User: An aspartate lies on a strand of my target, with a glutamate and an arginine nearby. The protein is ribonuclease E inhibitor RraB from unclassified Nocardioides, possibly one domain of it, and the binder is a nanobody.

Target: MPIERPRPPQRPFDTGHAGDDEQLTQMSEQRHLVTPRRWTHFLFFPDEAVAHAVGAERGVEWQIDVLATPDSSGWTLQLTRDAVQVSALAVKQARADFTVLAQSRGGEYDGWRAWL

Starting binder: EVQLLESGGGLVQAGDSLRLSCAASGRTSSTYTVGWFRQAPGKEREFVAAIRSSDGKTYYADSVKGRFTISRDNAKNTVYLQMNSLKPEDTAIYYCAADPPGHTLASFGPDYVDYWGQGTQVTVSS

Folding the sequences together gives this model.
């Protein structure tokens, strides 16, 4: 194998969602995929009562916050778990599951963040 | 890494227009949601406008609806804020903000913004 100088990281992820792939790539480059993270998912609903109801259904597993959106068009349900090993497979599964959950109640899945 | 370069700020009179630009560079792609926040002296940084990366949907704070228009030039990877009918109350430092791909309305709070520009001053005199 020829000697190569270091290369910039390539896009190593193919979850089927370009935004998730980019976010995972950034986390990988910062070594954030090897340690547990606080993982928050964002679900949008036009109706506040719906956001609270969905949150209540998930309150055993997830920390729940419901906030009005900055543009006053609706409500964001935040679902948070600490100490999660975030992986491409977990991200793909979460997007599929939360998209179905949100859409079934008239909302949409609005992505995720991970932190220390 | 994303870098944001703001331009277009200045001193204008009430009723005037300005257009702010935010050029994104680095590994930024059309997938990042880009928006604008502003901060007046003694106030917290507040949401102004954003354009959702996935479908181009636009979002505006109530205080600027009908006066400000956000748009995106994908070829230049640049987001614009056209500010019409400016009022003294619009005086602030305007910050471009970039949020992770796929995030939109839910992530517009300043605590969730990944990248900030350095800000451009807009001053509207009566």
């Amino acid at each position: 194998m020829p000697i190569e100088r270091p290369r910039p990281p390539q896009r190593p992820f193919d979850t089927g969602h370009a935004g998730d792939d980019e976010q995972l790539t950034q986390m990988s480059e910062q070594r954030h995929l090897v340690t547990p993270r606080r993982w928050t998912h964002f679900l949008f609903f036009p109706d506040e009562a719906v956001a609270h109801a969905v949150g209540a259904e998930r309150g055993v597993e997830w920390q729940i916050d419901v906030l009005a959106t900055p543009d006053s068009s609706g409500w964001t349900l935040q679902l948070t778990r600490d100490a999660v090993q975030v992986s491409a497979l977990a991200v793909k599964q979460a997007r599929a599951d939360f998209t179905v959950l949100a859409q079934s109640r008239g909302g949409e899945y609005d992505g995720w963040r991970a932190w220390l | 890494e994303v870098q944001l370069l703001e331009s277009g700020g200045g001193l204008v009179q009430a009723g005037d227009s300005l257009r702010l630009s935010c050029a994104a560079s680095g590994r930024t792609s059309s997938t990042y949601t880009v928006g604008w926040f502003r901060q007046a002296p003694g106030k917290e940084r507040e949401f102004v406008a954003a354009i959702r990366s996935s479908d181009g949907k636009t979002y505006y704070a109530d205080s600027v609806k009908g006066r400000f228009t956000i748009s995106r030039d994908n070829a230049k990877n640049t987001v614009y804020l056209q500010m019409n009918s400016l009022k003294p109350e619009d005086t602030a430092i305007y910050y471009c903000a970039a949020d992770p791909p796929g995030h939109t309305l839910a992530s517009f709070g300043p605590d969730y913004v990944d990248y900030w520009g350095q800000g451009t001053q807009v001053t509207v005199s009566s």

How do they meet?

Expert: Every structure and effect on binding here is predicted by a model, not measured. Counting sequentially along each chain, that aspartate is target Asp110, which hydrogen-bonds to Thr104 in the binder's CDR3 loop. Binder Arg52 and Asp114 form salt bridges with target Glu108 and Arg113, while CDR1 meets a target helix at Glu22, Gln26 and Glu29. Each round mutates the best design so far, and only improvements carry forward.

User: Does changing threonine 31 to tyrosine and proline 100 to aspartate weaken binding?

Expert: Yes, predicted binding is weaker, with no reliable pose. Thr31 in CDR1 only grazed target Ala18, while Pro100 in CDR3 rested against target Gln23 and Arg113. Losing proline's rigid ring may unsettle the loop, though either mutation could be responsible.

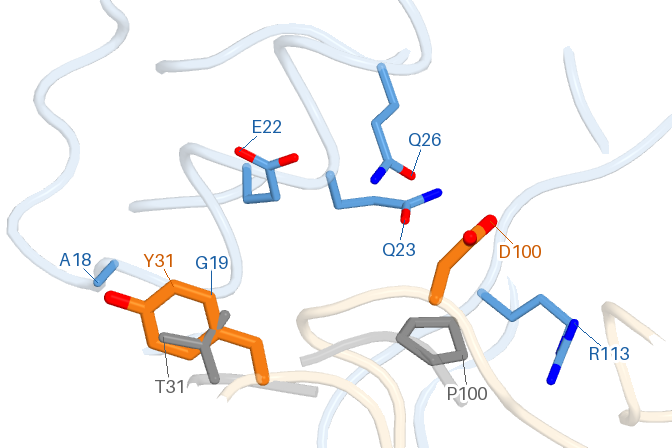
Threonine 31 to tyrosine and proline 100 to aspartate near target Ala18, Gln23 and Arg113, with old side chains gray, new ones orange and target residues blue. These views use one predicted model apiece and draw its polar contacts as dashes; the text follows the consensus of the predictions, so the two can differ.

User: I'm considering ordering threonine 104 to valine. Better or worse?

Expert: Worse; the model cannot place this variant with confidence. Valine has threonine's shape but no hydroxyl, so it may be a poor neighbor for target Asp110, which Thr104 hydrogen-bonded.

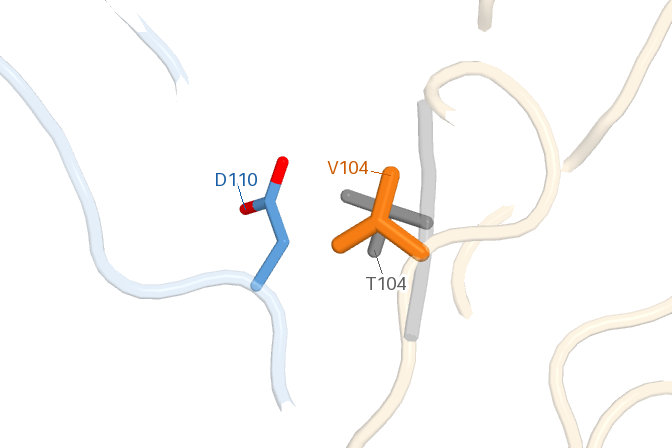
Threonine 104 to valine beside target Asp110.

User: Does glycine 109 to leucine make the binder stick better?

Expert: Yes, predicted binding improves, and the mutation stays. This CDR3 glycine had no lasting contact, whereas leucine lies against target Pro70, probably burying nonpolar surface. Binder framework residue Phe47 also gains contact with target Asp71.

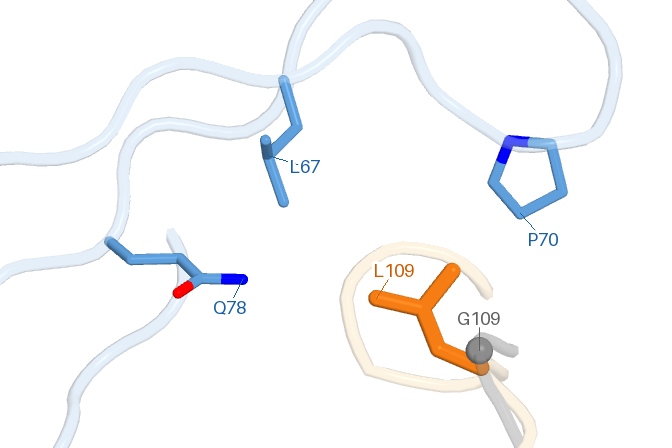
Glycine 109 to leucine among target Leu67, Pro70 and Gln78.

User: Does tyrosine 112 to asparagine make it a weaker binder?

Expert: No, predicted binding is about the same, so tyrosine remains. Asparagine loses the contact with target Phe42 but still touches Trp115 and keeps the backbone hydrogen bond to Arg113. An aromatic ring seems dispensable at this CDR3 position.

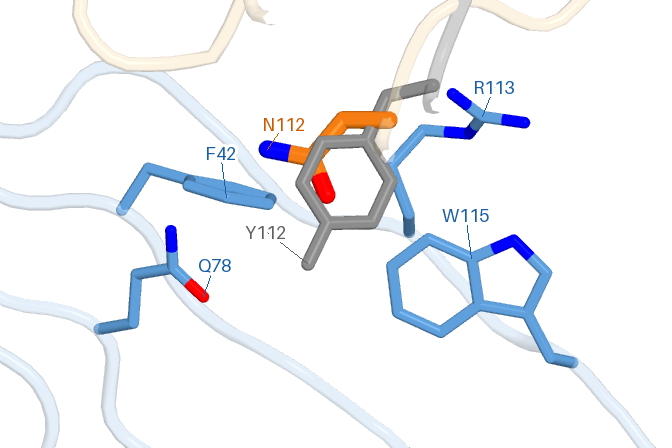
Tyrosine 112 to asparagine near target Phe42, Arg113 and Trp115.

User: Would proline 101 to leucine with tyrosine 112 to lysine bind better or worse?

Expert: Worse, by prediction. Leucine trades proline's contacts with target Gly19 and Glu22 for Gln23 and Gln26, and lysine loses target Phe42 and Trp115. Binder Tyr32 and His103 also lose hydrogen bonds, suggesting a disturbance beyond the mutated positions.

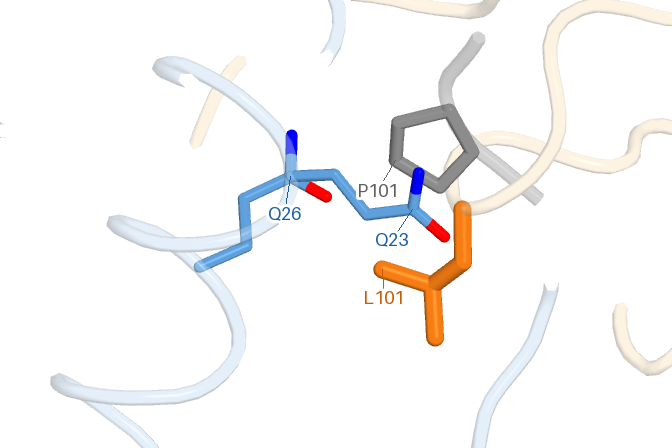
Proline 101 to leucine by target Gln23 and Gln26, with the old binder laid onto the new pose.

User: Do aspartate 99 to histidine, glycine 102 to tyrosine, leucine 105 to histidine and tyrosine 112 to asparagine improve binding together?

Expert: Yes, modelled binding improves, and all four CDR3 mutations carry forward. Tyr102 covers target His17, Ala18 and Gly19, where glycine made only glancing contact. His105 leaves target Pro70 and Asp71 to sit against Phe44, hydrogen-bonding to Glu108 and, through its backbone, Asp110. Histidine's polar ring plausibly suits that mixed aromatic and acidic patch.

Asn112 touches target Phe42 and Arg113, and binder Asp62 gains a backbone bond with target Pro70. These gains apparently outweigh losing position 99's salt bridge to target Arg113, but no single mutation can be credited.

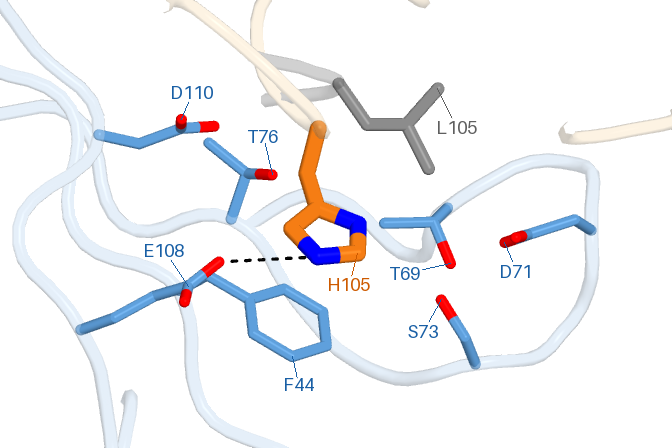
Leucine 105 to histidine near target Phe44, Asp71, Glu108 and Asp110.

User: Do alanine 106 to serine and aspartate 114 to arginine weaken it?

Expert: Yes, computed binding falls. Serine keeps alanine's contacts and adds a hydrogen bond to target Asp110. Arginine, however, swaps the salt bridge with target Arg113 for a hydrogen bond to Gln26. The charge reversal is a plausible cost, though it is not tested alone.

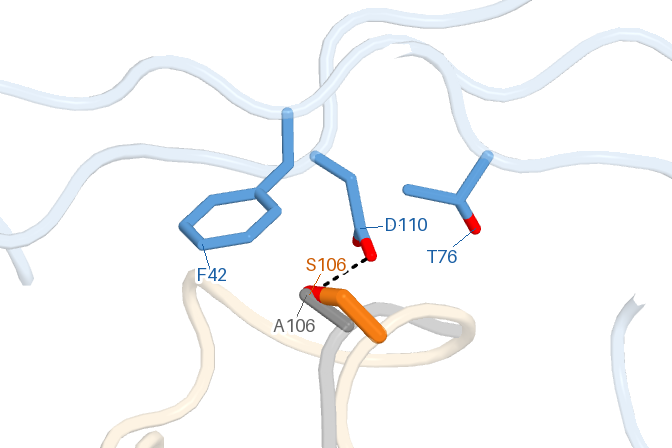
Alanine 106 to serine among target Phe42, Thr76 and Asp110.

User: Is asparagine 112 to serine worth ordering?

Expert: It is predicted to bind far worse. Asparagine lay against target Phe42 and Arg113, with a backbone bond to the latter; serine scarcely reaches either. Binder contacts with target Thr69 and Pro70 also loosen. Since tyrosine and asparagine performed alike, serine may simply be too short.

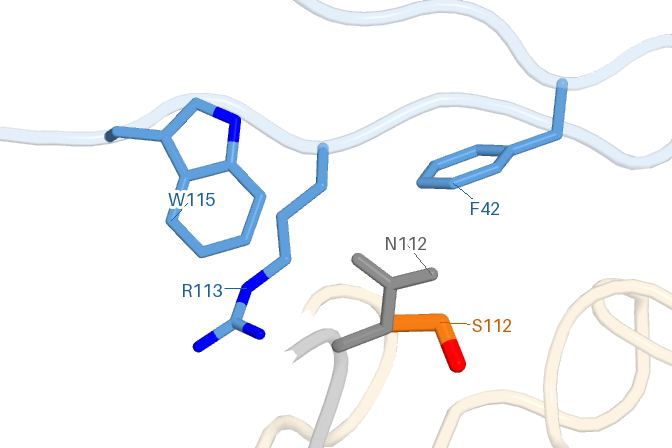
Asparagine 112 to serine near target Phe42, Arg113 and Trp115.

User: Do threonine 28 to glutamine and tyrosine 59 to threonine help it stick?

Expert: No, predicted binding worsens. In CDR1, glutamine still touches target Glu22 but loses threonine's hydrogen bond to it. In CDR2, Thr59 meets target Asp71, which tyrosine only brushed. The lost bond may matter more than the added contact.

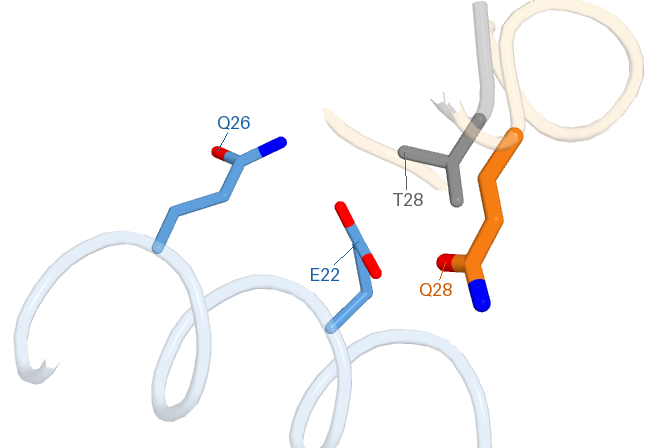
Threonine 28 to glutamine beside target Glu22 and Gln26.

User: Is binding weaker with threonine 28 to valine, proline 100 to glutamate, tyrosine 102 to valine and phenylalanine 108 to histidine?

Expert: Yes, far weaker in the prediction, with no dependable pose. The original residues touched target Glu22, Gln23 and Arg113, His17 through Gly19, and Thr69 and Pro70, respectively. As in the first round, an acidic replacement for binder Pro100 accompanies an uncertain pose, but other mutations cloud the cause.

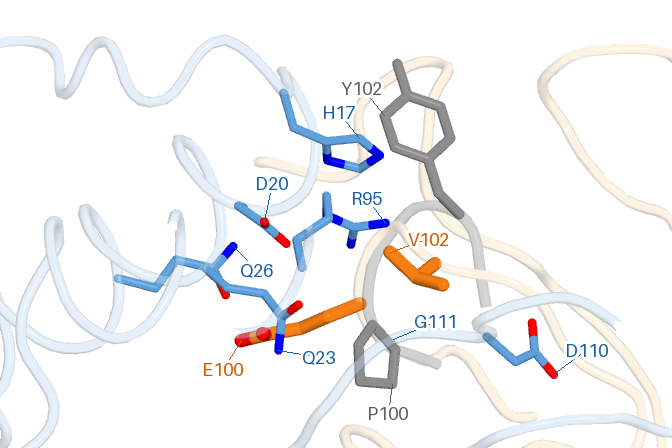
Tyrosine 102 to valine and proline 100 to glutamate near target His17, Gln23 and Asp110, with the variant laid onto the earlier design's pose.

User: Better or worse with threonine 31 to isoleucine, tyrosine 32 to asparagine, arginine 52 to lysine and histidine 103 to asparagine?

Expert: Worse; predicted binding drops. Positions 31 and 52 contribute little contact before or after in this design. Asn32 loses tyrosine's hydrogen bond to target Gln26, and Asn103 loses histidine's bond to the target Trp112 backbone, along with close packing on Phe42 and Gly111. Both asparagines may lack the reach.

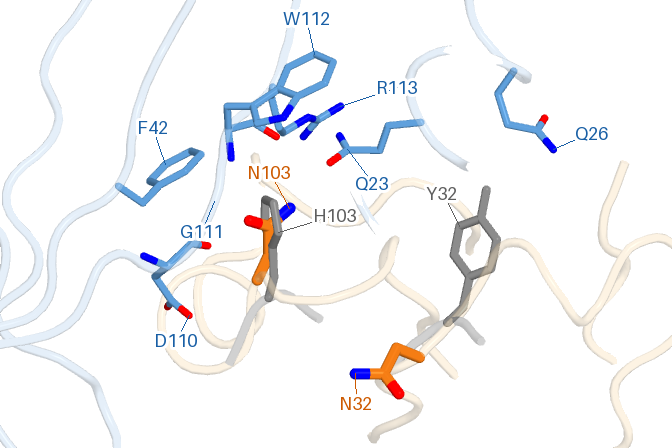
Histidine 103 to asparagine and tyrosine 32 to asparagine near target Gln26, Phe42 and Trp112.

User: Does it stick better with proline 100 to arginine, histidine 105 to arginine, serine 107 to valine and valine 113 to tyrosine?

Expert: No, modelled binding declines. Arg105 forms a salt bridge with target Glu108 but loses histidine's backbone bond to Asp110. Arg100 hydrogen-bonds to target Gln26 yet sits near Arg113, where like charges probably repel. Binder Val107 and Tyr113 find no steady partner, and His103 loses its bond to target Trp112.

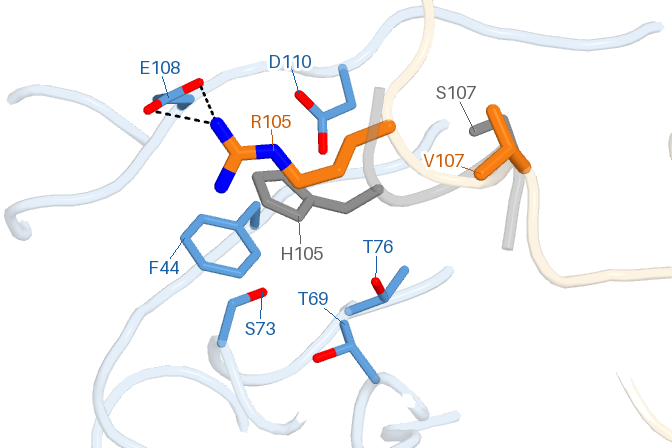
Histidine 105 to arginine and serine 107 to valine near target Phe44, Glu108 and Asp110.

User: Do tyrosine 59 to aspartate, threonine 104 to serine, phenylalanine 108 to tyrosine and leucine 109 to methionine weaken binding?

Expert: Yes, the predicted loss is large, although Ser104 and Tyr108 add hydrogen bonds to target Asp110 and Asp71, respectively. Asp59 brings negative charge close to target Asp71, and Met109 keeps target Leu67 but loses Phe42, which leucine touches in the best design so far. Repulsion and poorer packing could outweigh the new bonds.

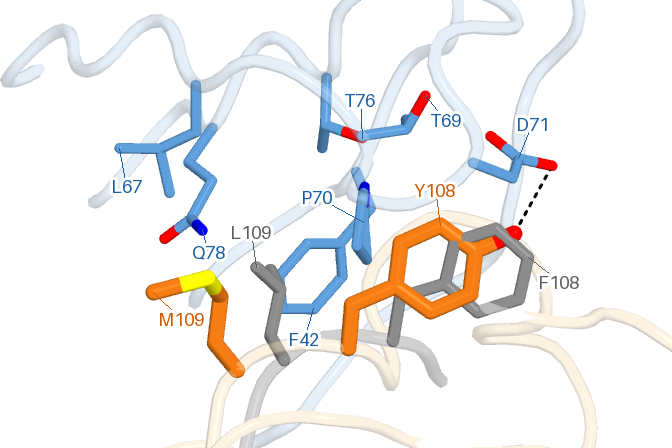
Phenylalanine 108 to tyrosine and leucine 109 to methionine near target Phe42, Leu67, Pro70 and Asp71.

User: Should I order arginine 27 to leucine, tyrosine 59 to arginine, phenylalanine 108 to leucine and asparagine 112 to aspartate together?

Expert: That variant is predicted to bind far worse, in a shifted pose. Arg59 gains salt bridges with target Glu108 and Asp110, and Asp112 gains one with Arg113 while leaving Phe42. But Leu27 loses the bridge to target Glu29, Leu108 retreats from Thr69 and Pro70, and binder Asp62 releases that same loop. New charge pairs apparently cannot make up for the lost fit.

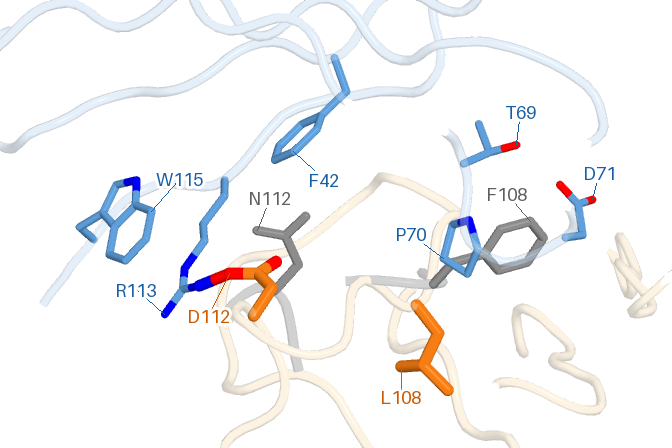
Asparagine 112 to aspartate and phenylalanine 108 to leucine near target Phe42, Pro70 and Arg113.

User: Does binding improve with tyrosine 102 to isoleucine, histidine 105 to alanine, leucine 109 to aspartate and valine 113 to tyrosine?

Expert: No, computed binding drops sharply. Ile102 keeps only target Gly19, and Ala105 loses target Phe44 and Glu108 despite finding other neighbors. Asp109 abandons target Phe42 and Leu67, a greasy patch that likely suits a charge poorly. Binder Tyr113 again has no lasting contact.

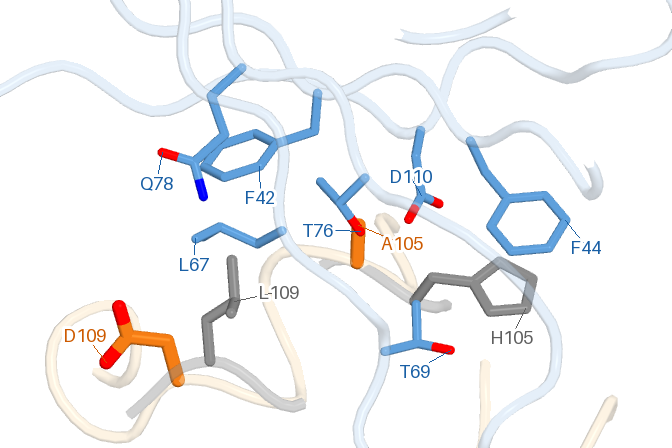
Histidine 105 to alanine and leucine 109 to aspartate near target Phe42, Phe44 and Leu67.

User: Do tyrosine 59 to methionine and histidine 103 to glutamine make it weaker?

Expert: No, predicted binding is stronger, and both are kept. Flexible methionine lies along target Thr69, Pro70 and Asp71, where tyrosine hardly made contact. Glutamine gives up target Phe42 and Gly111 but hydrogen-bonds to the backbone of both Asp110 and Trp112, suggesting that its longer amide reaches where asparagine's does not. Binder Lys57 also gains a salt bridge with target Glu108. Either mutation, or both, may drive the gain.

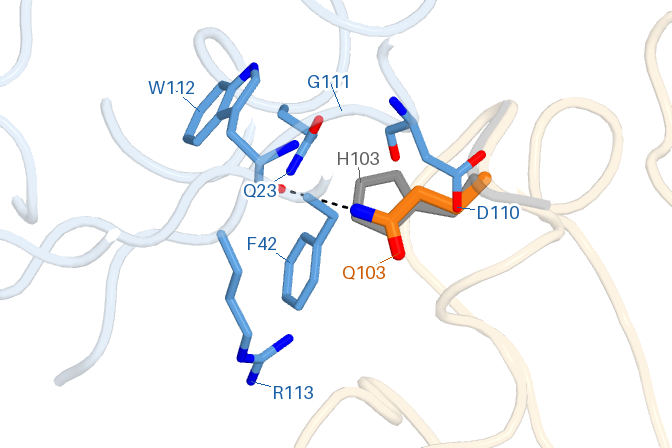
Histidine 103 to glutamine near target Phe42, Asp110 and Trp112.

User: Better or worse with methionine 59 to tyrosine, tyrosine 102 to glycine, glutamine 103 to histidine and histidine 105 to glycine?

Expert: Far worse, the model predicts. The first three restore starting residues, giving up close contact with target Thr69 through Asp71, packing on His17 and Gly19, and one bond to the Asp110 backbone. Gly105 keeps its own backbone bond to target Asp110 but loses Phe44 and Glu108. Backbone contact alone seems insufficient, though the losses cannot be separated.

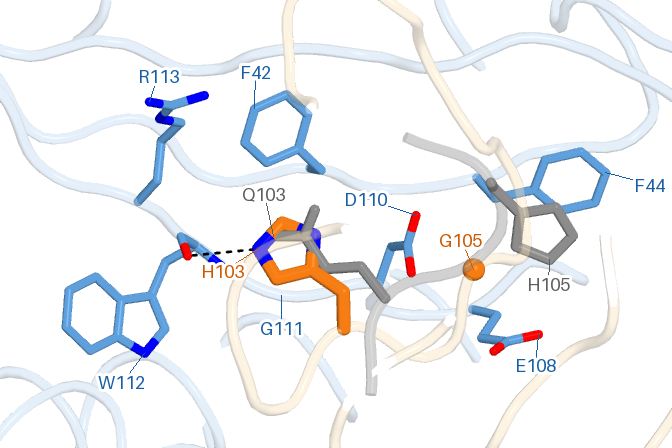
Glutamine 103 to histidine and histidine 105 to glycine near target Phe44, Glu108, Asp110 and Trp112.

User: Do tyrosine 32 to asparagine and threonine 104 to asparagine make it stick better?

Expert: No, predicted binding is much weaker. Asn32 again loses target Gln26. Asn104 replaces threonine's backbone bond to target Asp110 with a side-chain bond, while binder Met59 and Asp62 slip from target Pro70. Valine, serine and asparagine at 104 all appear in weaker designs, so threonine's branched shape and hydroxyl may both matter.

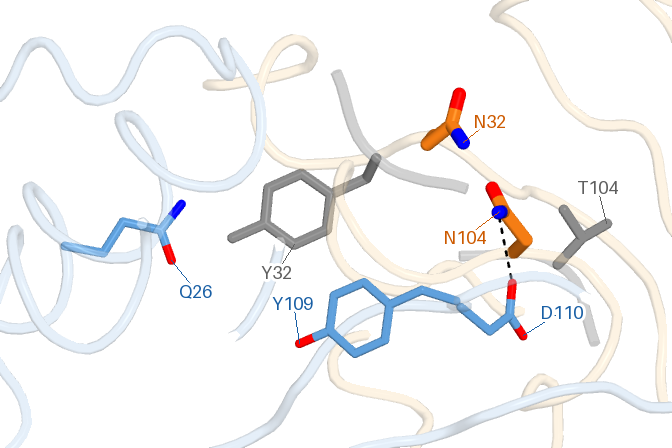
Threonine 104 to asparagine and tyrosine 32 to asparagine near target Gln26, Tyr109 and Asp110.

User: Which design is best overall, and what does this target want?

Expert: The round sixteen design, predicted to bind far better than the start, with a confidently modelled interface. It carries Met59, His99, Tyr102, Gln103, His105, Leu109 and Asn112.

Final binder: EVQLLESGGGLVQAGDSLRLSCAASGRTSSTYTVGWFRQAPGKEREFVAAIRSSDGKTMYADSVKGRFTISRDNAKNTVYLQMNSLKPEDTAIYYCAAHPPYQTHASFLPDNVDYWGQGTQVTVSS

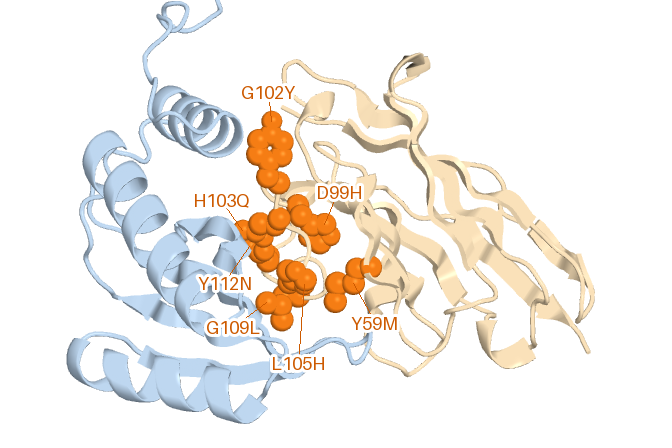
The whole final complex, with the target pale blue, the binder pale orange and side chains that differ from the start as orange spheres.

The predictions favor a CDR3 that hydrogen-bonds along the target strand at Asp110, using Gln103's amide and the backbone of Thr104, His105 and Ala106. They favor a polar ring at binder position 105 for target Phe44 and Glu108, leucine at 109 near target Phe42, and asparagine rather than serine at 112. Binder Met59 and Phe108 supply nonpolar surface for target Thr69 and Pro70, while Tyr32, Pro101 and Tyr102 cover the helix region. Binder Arg27, Lys57 and Asp114 complement target Glu29, Glu108 and Arg113.

The predictions disfavor replacing binder Pro100 or Thr104, shortening side chains that reach the target, and placing like charges beside target Asp71 or Arg113, though most of that evidence comes from combined mutations. Extra hydrogen bonds and salt bridges do not look worth sacrificing the existing fit.